User: The target is a DUF2158 domain-containing protein from Flavobacteriales.

Target sequence: MKTKEINIGDKIFHKSNSTIVWVVERITDDEVSCSTVIKETLEQKKETFTITSIEKCSEPTFYVSKRTNNNRY

Starting nanobody sequence: DVQLVESGGGLVQPGGSLRLSCAASESISGIFYMAWYRQGPGEQRELVAVINLVGDGSYADSVKGRFTISRDNAKNMVYLLMSNLRPEDTAVYYCNRYNSGPWGQGTQVTVSS

Structure prediction before any mutation:
Amino acid sequence: MKTKEINIGDKIFHKSNSTIVWVVERITDDEVSCSTVIKETLEQKKETFTITSIEKCSEPTFYVSKRTNNNRY
Amino acid sequence: DVQLVESGGGLVQPGGSLRLSCAASESISGIFYMAWYRQGPGEQRELVAVINLVGDGSYADSVKGRFTISRDNAKNMVYLLMSNLRPEDTAVYYCNRYNSGPWGQGTQVTVSS
């Protein structure tokens, strides 16, 4: 599944709930094992998702006063 | 067994700062969660902070905004920066993997009131 390019340490979410961020621990043929910590309780949660059910977390928010500038903030 | 050696504790005045260090005997690059715990006199050990492999820290309510956990995987180090210390922060502090034993000697932090 080279077009998805998921690596250990990547931040991902399950498509059904993008409010929970998971960190990838292991990648197999068609699954991703991942974990998160619930901020309110410090409880660790672990899950295994199919690669097709997850996406990498969106990349960067730019703090820009100029939209045509290649230097994005 | 991974050996973890805590250091950096000491006697400080209220409002002071300390940085605790945790040196691991083995690579921590494959350890997804590292944590700091503390145990006050007559108290049970409590989780203070946890950090994931990519550097995101989570904190107990009692220390939020005052403590910062960090890790340097290349140096096999975990840190706890403690600011605005209070007498109730007095404890032996331990570094470990999340929900794992065995425990090292810890490092004593004493905040004099």

Expert: All structures here are models, and the binding effects are computed from them, not measured.

User: Numbering straight along each chain, what do the nanobody changes G57E and Y98W do?

Expert: G57 is in CDR2 and Y98 in CDR3. Their contacts are unknown, because the starting design, our reference, has no reliable placement on the target. Computed binding goes down. The candidate, with an added charge and a larger ring, cannot be placed reliably either, so no contact explains the drop.

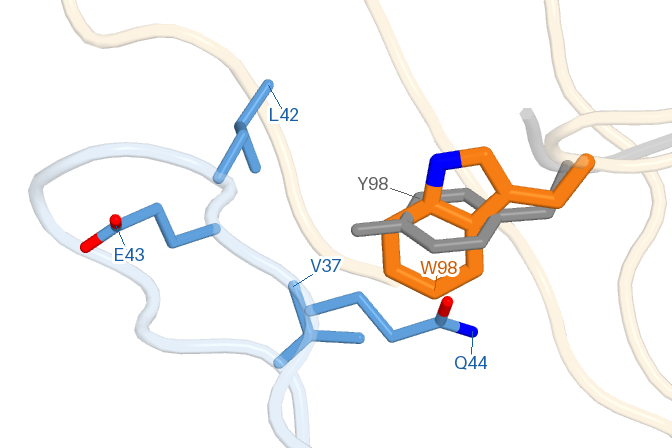
Y98W is shown near target V37, L42, E43 and Q44, with the reference laid onto the candidate's pose, the old side chain gray, the new one orange and target residues blue. Throughout, dashed lines are the polar contacts of just the one model drawn; only those that persist from model to model count as bonds in the text.

User: What about Y33F with Y98G?

Expert: Y33 sits in CDR1 and, like Y98, has no identifiable partner. Predicted affinity decreases. One tyrosine loses its hydroxyl and the other its whole side chain, but the pose stays uncertain and either loss could be responsible.

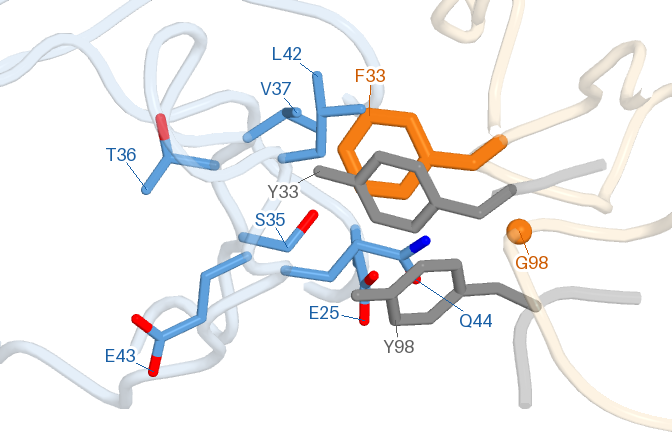
Y33F and Y98G appear with target E25, S35, T36, V37, L42, E43 and Q44.

User: How do F32Q and V50I fare?

Expert: No contacts can be assigned to F32 in CDR1 or V50 in CDR2. The modelled interaction gets weaker. A polar amide replaces an aromatic ring and a branched side chain grows by one carbon, with no dependable interface to show why that hurts.

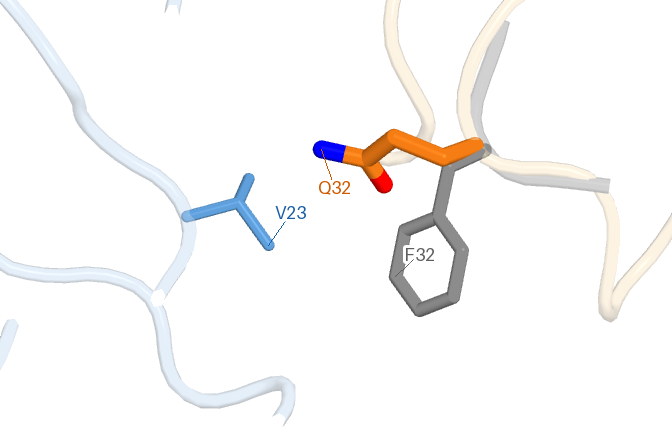
F32Q is drawn beside target V23, with the reference superimposed on the candidate.

User: And N52I together with D56Y?

Expert: N52 and D56 are polar CDR2 residues without established partners. Computed binding falls below that of the reference. The loop becomes more hydrophobic and loses a negative charge, but there is no clear site on the target to account for the result.

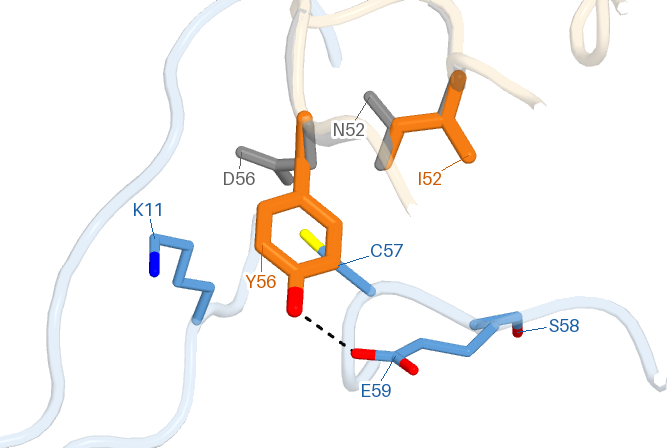
This overlay shows N52I and D56Y with target K11, C57, S58 and E59.

User: What happens with F32L and D56E?

Expert: What F32 and D56 touch in the reference is unresolved. This pair lowers predicted affinity. Position 32 stays hydrophobic and position 56 acidic, so shape or reach may matter, but the modelled complex is too uncertain to tell.

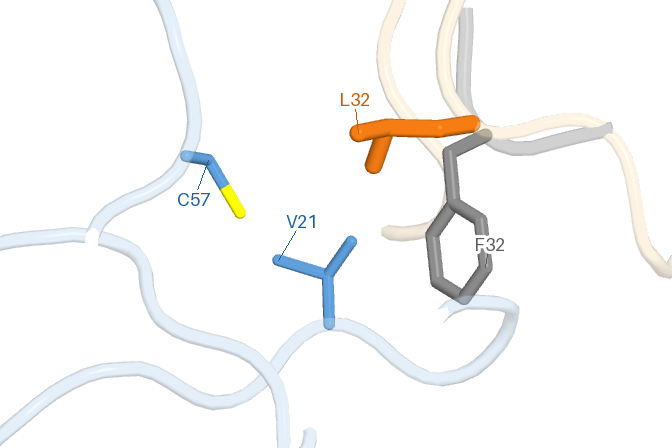
F32L is shown in superposition near target V21 and C57.

User: Suppose the changes are Y33N and Y98Q.

Expert: Neither tyrosine has defined contacts, and replacing them weakens the modelled interaction. Amides can still form hydrogen bonds but offer less packing surface than rings. Without a settled pose, that is only a possible cause.

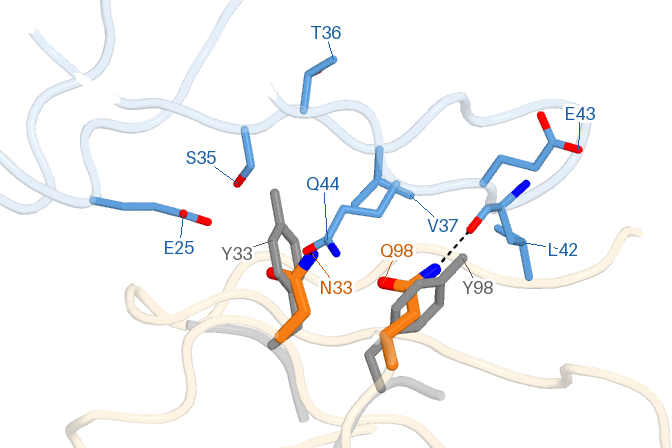
Target E25, S35, T36, V37, L42, E43 and Q44 are drawn around Y33N and Y98Q.

User: What does Y33W do alongside D56K?

Expert: The partners of Y33 and D56 are again unknown. Computed binding goes down. The candidate has a larger ring in CDR1 and a reversed charge in CDR2, but its placement is unclear and the two effects cannot be separated.

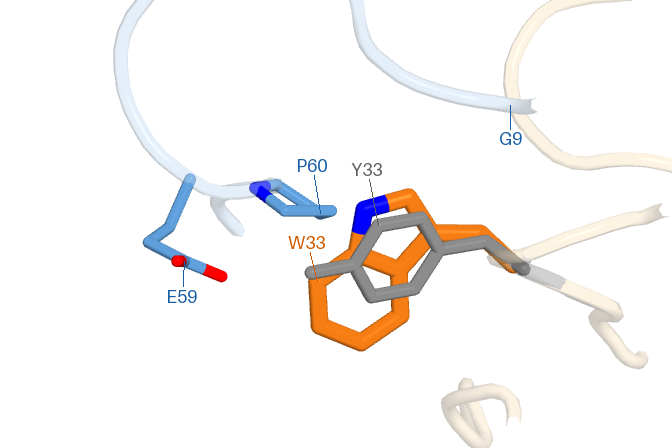
An overlay shows Y33W with target G9, E59 and P60.

User: How about V50I with D56G?

Expert: Neither CDR2 residue has a contact that can be trusted. Predicted affinity decreases. Glycine removes a charge and may loosen the loop, though there is no firm pose to support that explanation.

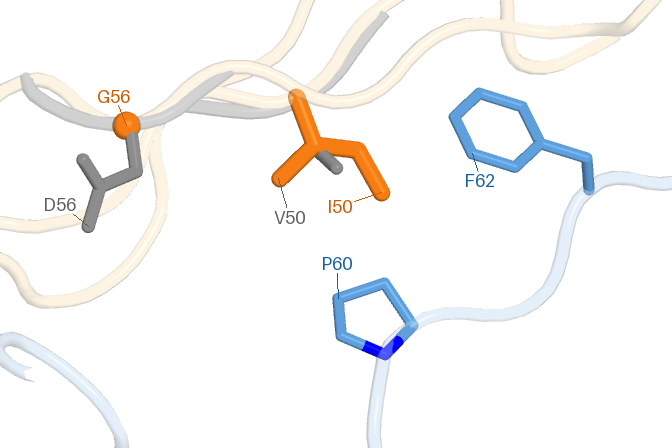
V50I and D56G appear in superposition with target P60 and F62.

User: What comes of F32Y and Y33N?

Expert: These CDR1 neighbors have no assigned contacts. Computed binding is about unchanged, and the starting design remains the reference. One position gains a hydroxyl while the other loses its ring, and the pose is still undetermined. Both changes could be tolerated, or their effects could cancel.

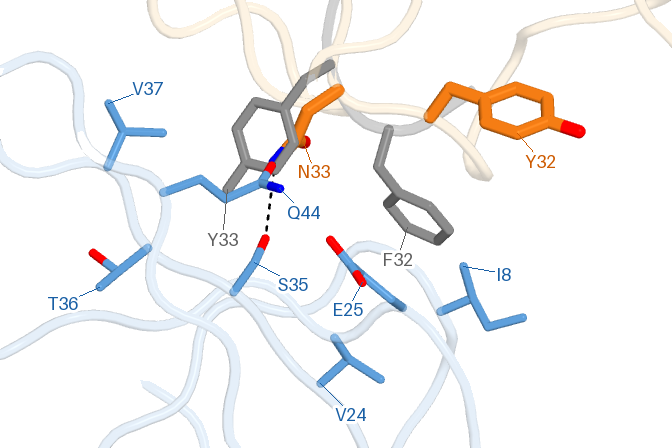
F32Y and Y33N are shown with target I8, V24, E25, S35, T36, V37 and Q44.

User: And if F32Y is paired with Y98P?

Expert: Neither original ring has a known place on the target. The modelled interaction gets weaker. Proline restricts the backbone and could reshape CDR3, but the candidate gives no reliable contacts to check this against.

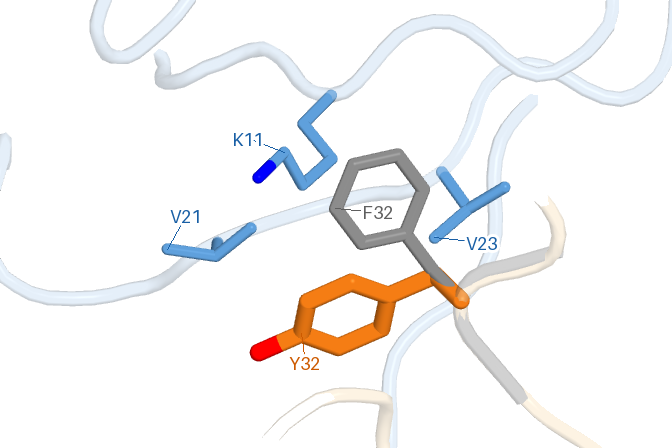
This overlay shows F32Y near target K11, V21 and V23.

User: How does a candidate with Y33V and V54D compare?

Expert: Y33 and the CDR2 residue V54 both lack defined contacts. Computed binding goes down, and again no clear interface emerges. The lost ring, the added charge or both may contribute.

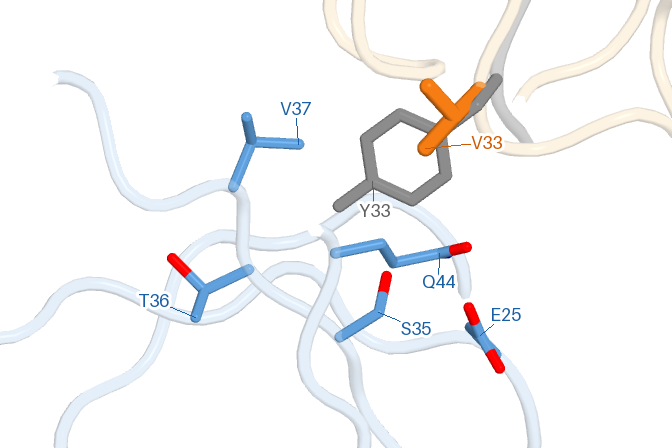
Y33V appears with target E25, S35, T36, V37 and Q44.

User: What about F32Y with Y98F?

Expert: The partners of F32 and Y98 remain unresolved. Predicted affinity drops. The pair amounts to adding a hydroxyl in CDR1 and removing one in CDR3, and the uncertain pose leaves the result unexplained.

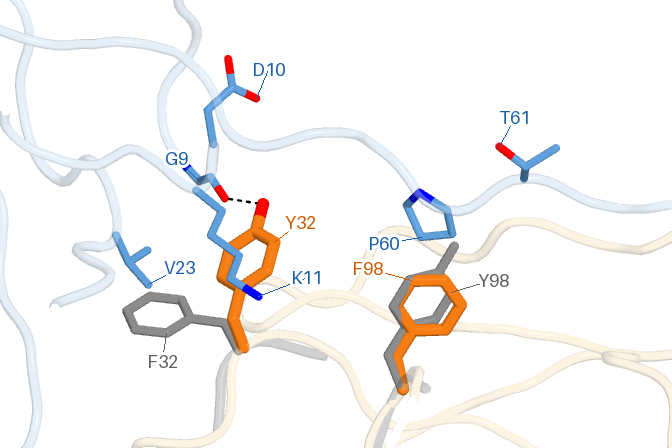
F32Y and Y98F are drawn in superposition with target G9, D10, K11, V23, P60 and T61.

User: What do F32Y and Y33F do together?

Expert: Neither ring can be tied to a target residue in the reference. Swapping them makes the modelled interaction weaker. The hydroxyl moves one position along CDR1, with no trustworthy contacts to explain the cost.

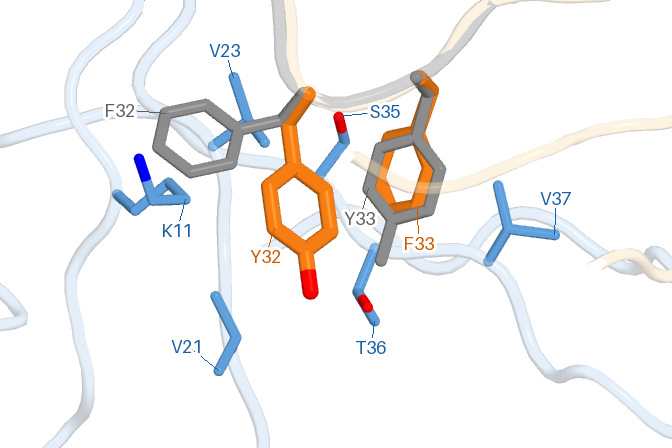
An overlay shows F32Y and Y33F with target K11, V21, V23, S35, T36 and V37.

User: How about L53I with V54N?

Expert: L53 and V54 are hydrophobic neighbors in CDR2, with no known partners. Predicted affinity increases sharply, and the nanobody now takes a well-defined position on the target. N54 forms a hydrogen bond to the backbone of target G9 and rests against target K11, while I53 only grazes target G9 and V23.

An amide can pair with an exposed backbone group as valine's side chain cannot, so N54 plausibly helps anchor the loop. The changes arrive together, however, and neither can take sole credit. This candidate becomes the reference.

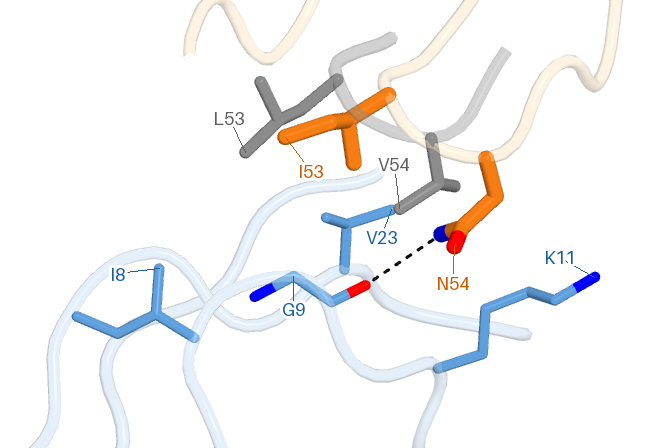
L53I and V54N are shown with target I8, G9, K11 and V23.

User: What do G57P and Y98L do on that background?

Expert: G57 makes no consistent contact with the target. Y98 hydrogen-bonds to the backbone of target L42 and Q44 and lies against Q44. Computed binding goes up, and both changes are carried forward.

P57 makes a backbone hydrogen bond to target K39. L98 gives up the tyrosine's hydrogen bonds but still packs against target Q44. Elsewhere, the nanobody's N99 gains a hydrogen bond to Q44, and its Y33 trades packing against Q44 for packing against target T36. Proline may hold CDR2 in a suitable shape, and the smaller leucine may let nearby residues settle, though their contributions cannot be separated.

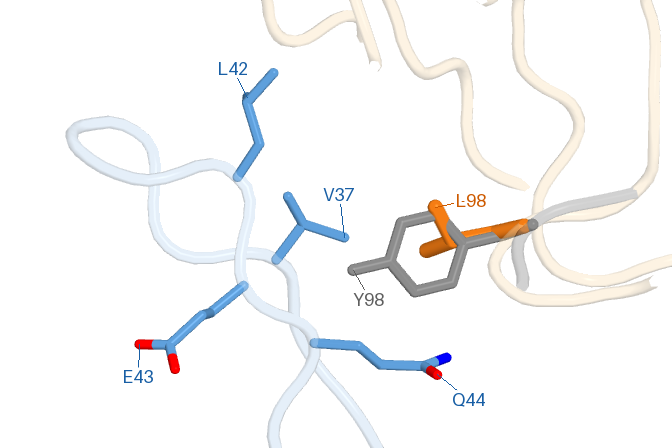
Y98L is drawn with target V37, L42, E43 and Q44.

User: What happens with Y33F and P57E?

Expert: In the reference, Y33 hydrogen-bonds to target S35 and to the backbone of S35 and T36, and it lies across S35, T36 and V37. P57 has its backbone hydrogen bond to target K39. The modelled interaction gets much weaker, so neither change is kept.

The candidate can no longer be placed reliably. Phenylalanine retains the ring but has no group to donate a hydrogen bond, while glutamate adds a charge and removes proline's restraint. Either could unsettle the interface.

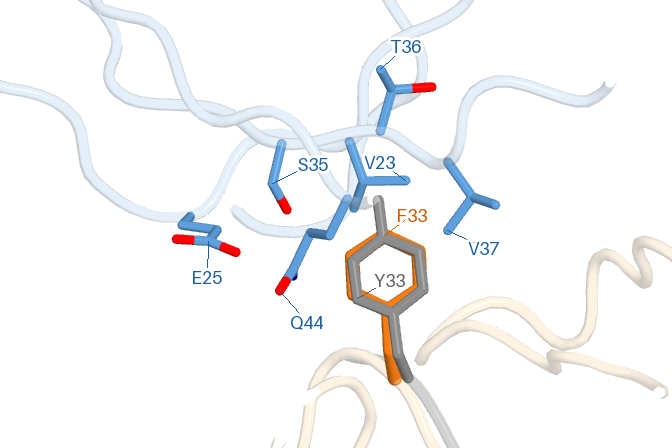
Y33F appears with target V23, E25, S35, T36, V37 and Q44.

User: And Y33H together with N54S?

Expert: Y33 has the same hydrogen bonds and packing along target S35, T36 and V37. N54 bonds to the backbone of target G9 and leans on target K11. Computed binding falls steeply, and the reference stays as it is.

No dependable pose remains to show new contacts. Histidine and serine can both form hydrogen bonds, but each is smaller than the residue it replaces, so one or both may fall short of their partners.

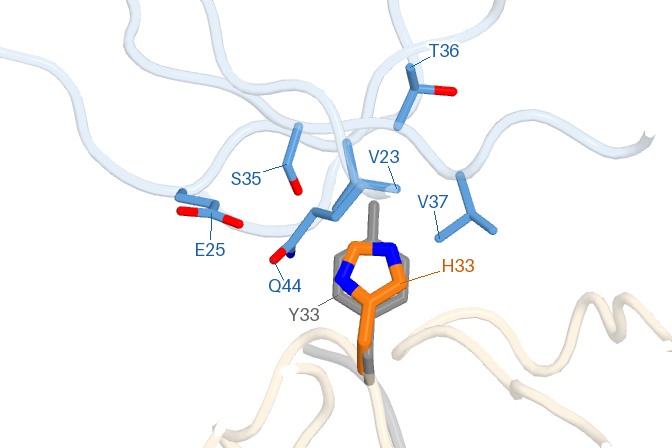
Target V23, E25, S35, T36, V37 and Q44 are drawn around Y33H.

User: How do Y33W and N52S fare?

Expert: Y33 again lies along target S35, T36 and V37, with hydrogen bonds to the first two, and N52 in CDR2 packs against target V23. Predicted affinity increases, making this candidate the reference.

W33 loses the bonds to the target backbone but keeps a hydrogen bond to S35, and it covers V23 as well as T36 and V37. S52 only brushes V23, and the nanobody's F32 stops packing there. The smaller serine may make room for the broad indole to span both valines, although neither change is tested alone. Y33W lowers computed binding when paired with D56K in the starting design, so its value probably depends on the residues around it.

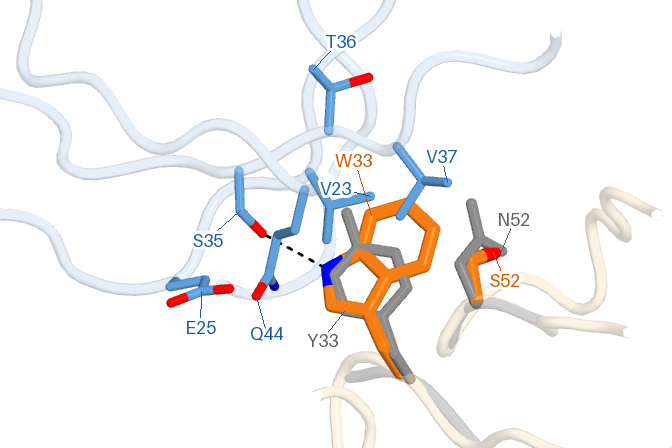
Y33W and N52S are shown with target V23, E25, S35, T36, V37 and Q44.

User: Which design comes out best overall?

Expert: It is this last reference, which carries Y33W, N52S, L53I, V54N, G57P and Y98L. Its predicted affinity is far above that of the starting design, and its interface is modelled with confidence.

Final nanobody sequence: DVQLVESGGGLVQPGGSLRLSCAASESISGIFWMAWYRQGPGEQRELVAVISINGDPSYADSVKGRFTISRDNAKNMVYLLMSNLRPEDTAVYYCNRLNSGPWGQGTQVTVSS

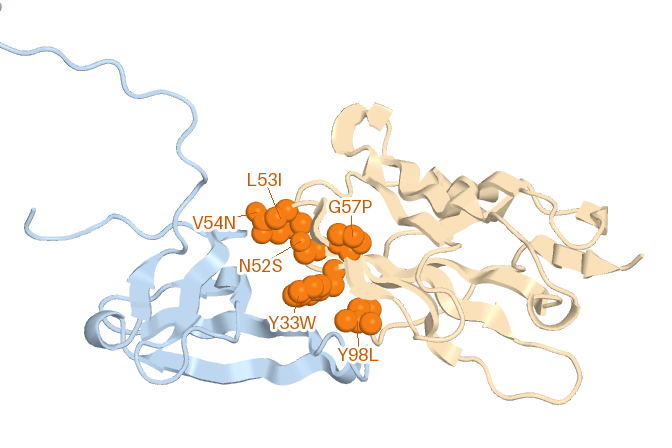
The whole final complex is shown with the target pale blue, the nanobody pale orange and the side chains that differ from the start as orange spheres.

User: What does this target want from a binder?

Expert: The predictions favor a binder that covers the hydrophobic side chains on the target's strands and hydrogen-bonds to the polar groups beside them. In CDR1, that means a large aromatic residue with a hydrogen-bond donor at position 33. Tryptophan, accompanied by a small serine at 52, spans target V23, T36 and V37 and bonds to S35. Next to it, F32 rests against target I8 and E25.

In CDR2, the favored arrangement has asparagine at 54 reaching the backbone of target G9, aspartate at 56 forming a salt bridge with target K11, and proline at 57 and serine at 58 both hydrogen-bonding to target K39. In CDR3, leucine at 98 packs against target Q44 while asparagine at 99 bonds to it. The framework's L47 adds a hydrophobic contact with target L42. Positions 47, 58 and 99 are never varied, so their roles rest on modelled contacts alone.

Once this interface is in place, the predictions argue against a smaller or non-donating ring at 33, a shorter side chain at 54 and glutamate at 57. Every candidate that replaces D56 also has lower computed binding, though none of those has a reliable pose. Because all the changes come in pairs, these preferences are best supported as combinations.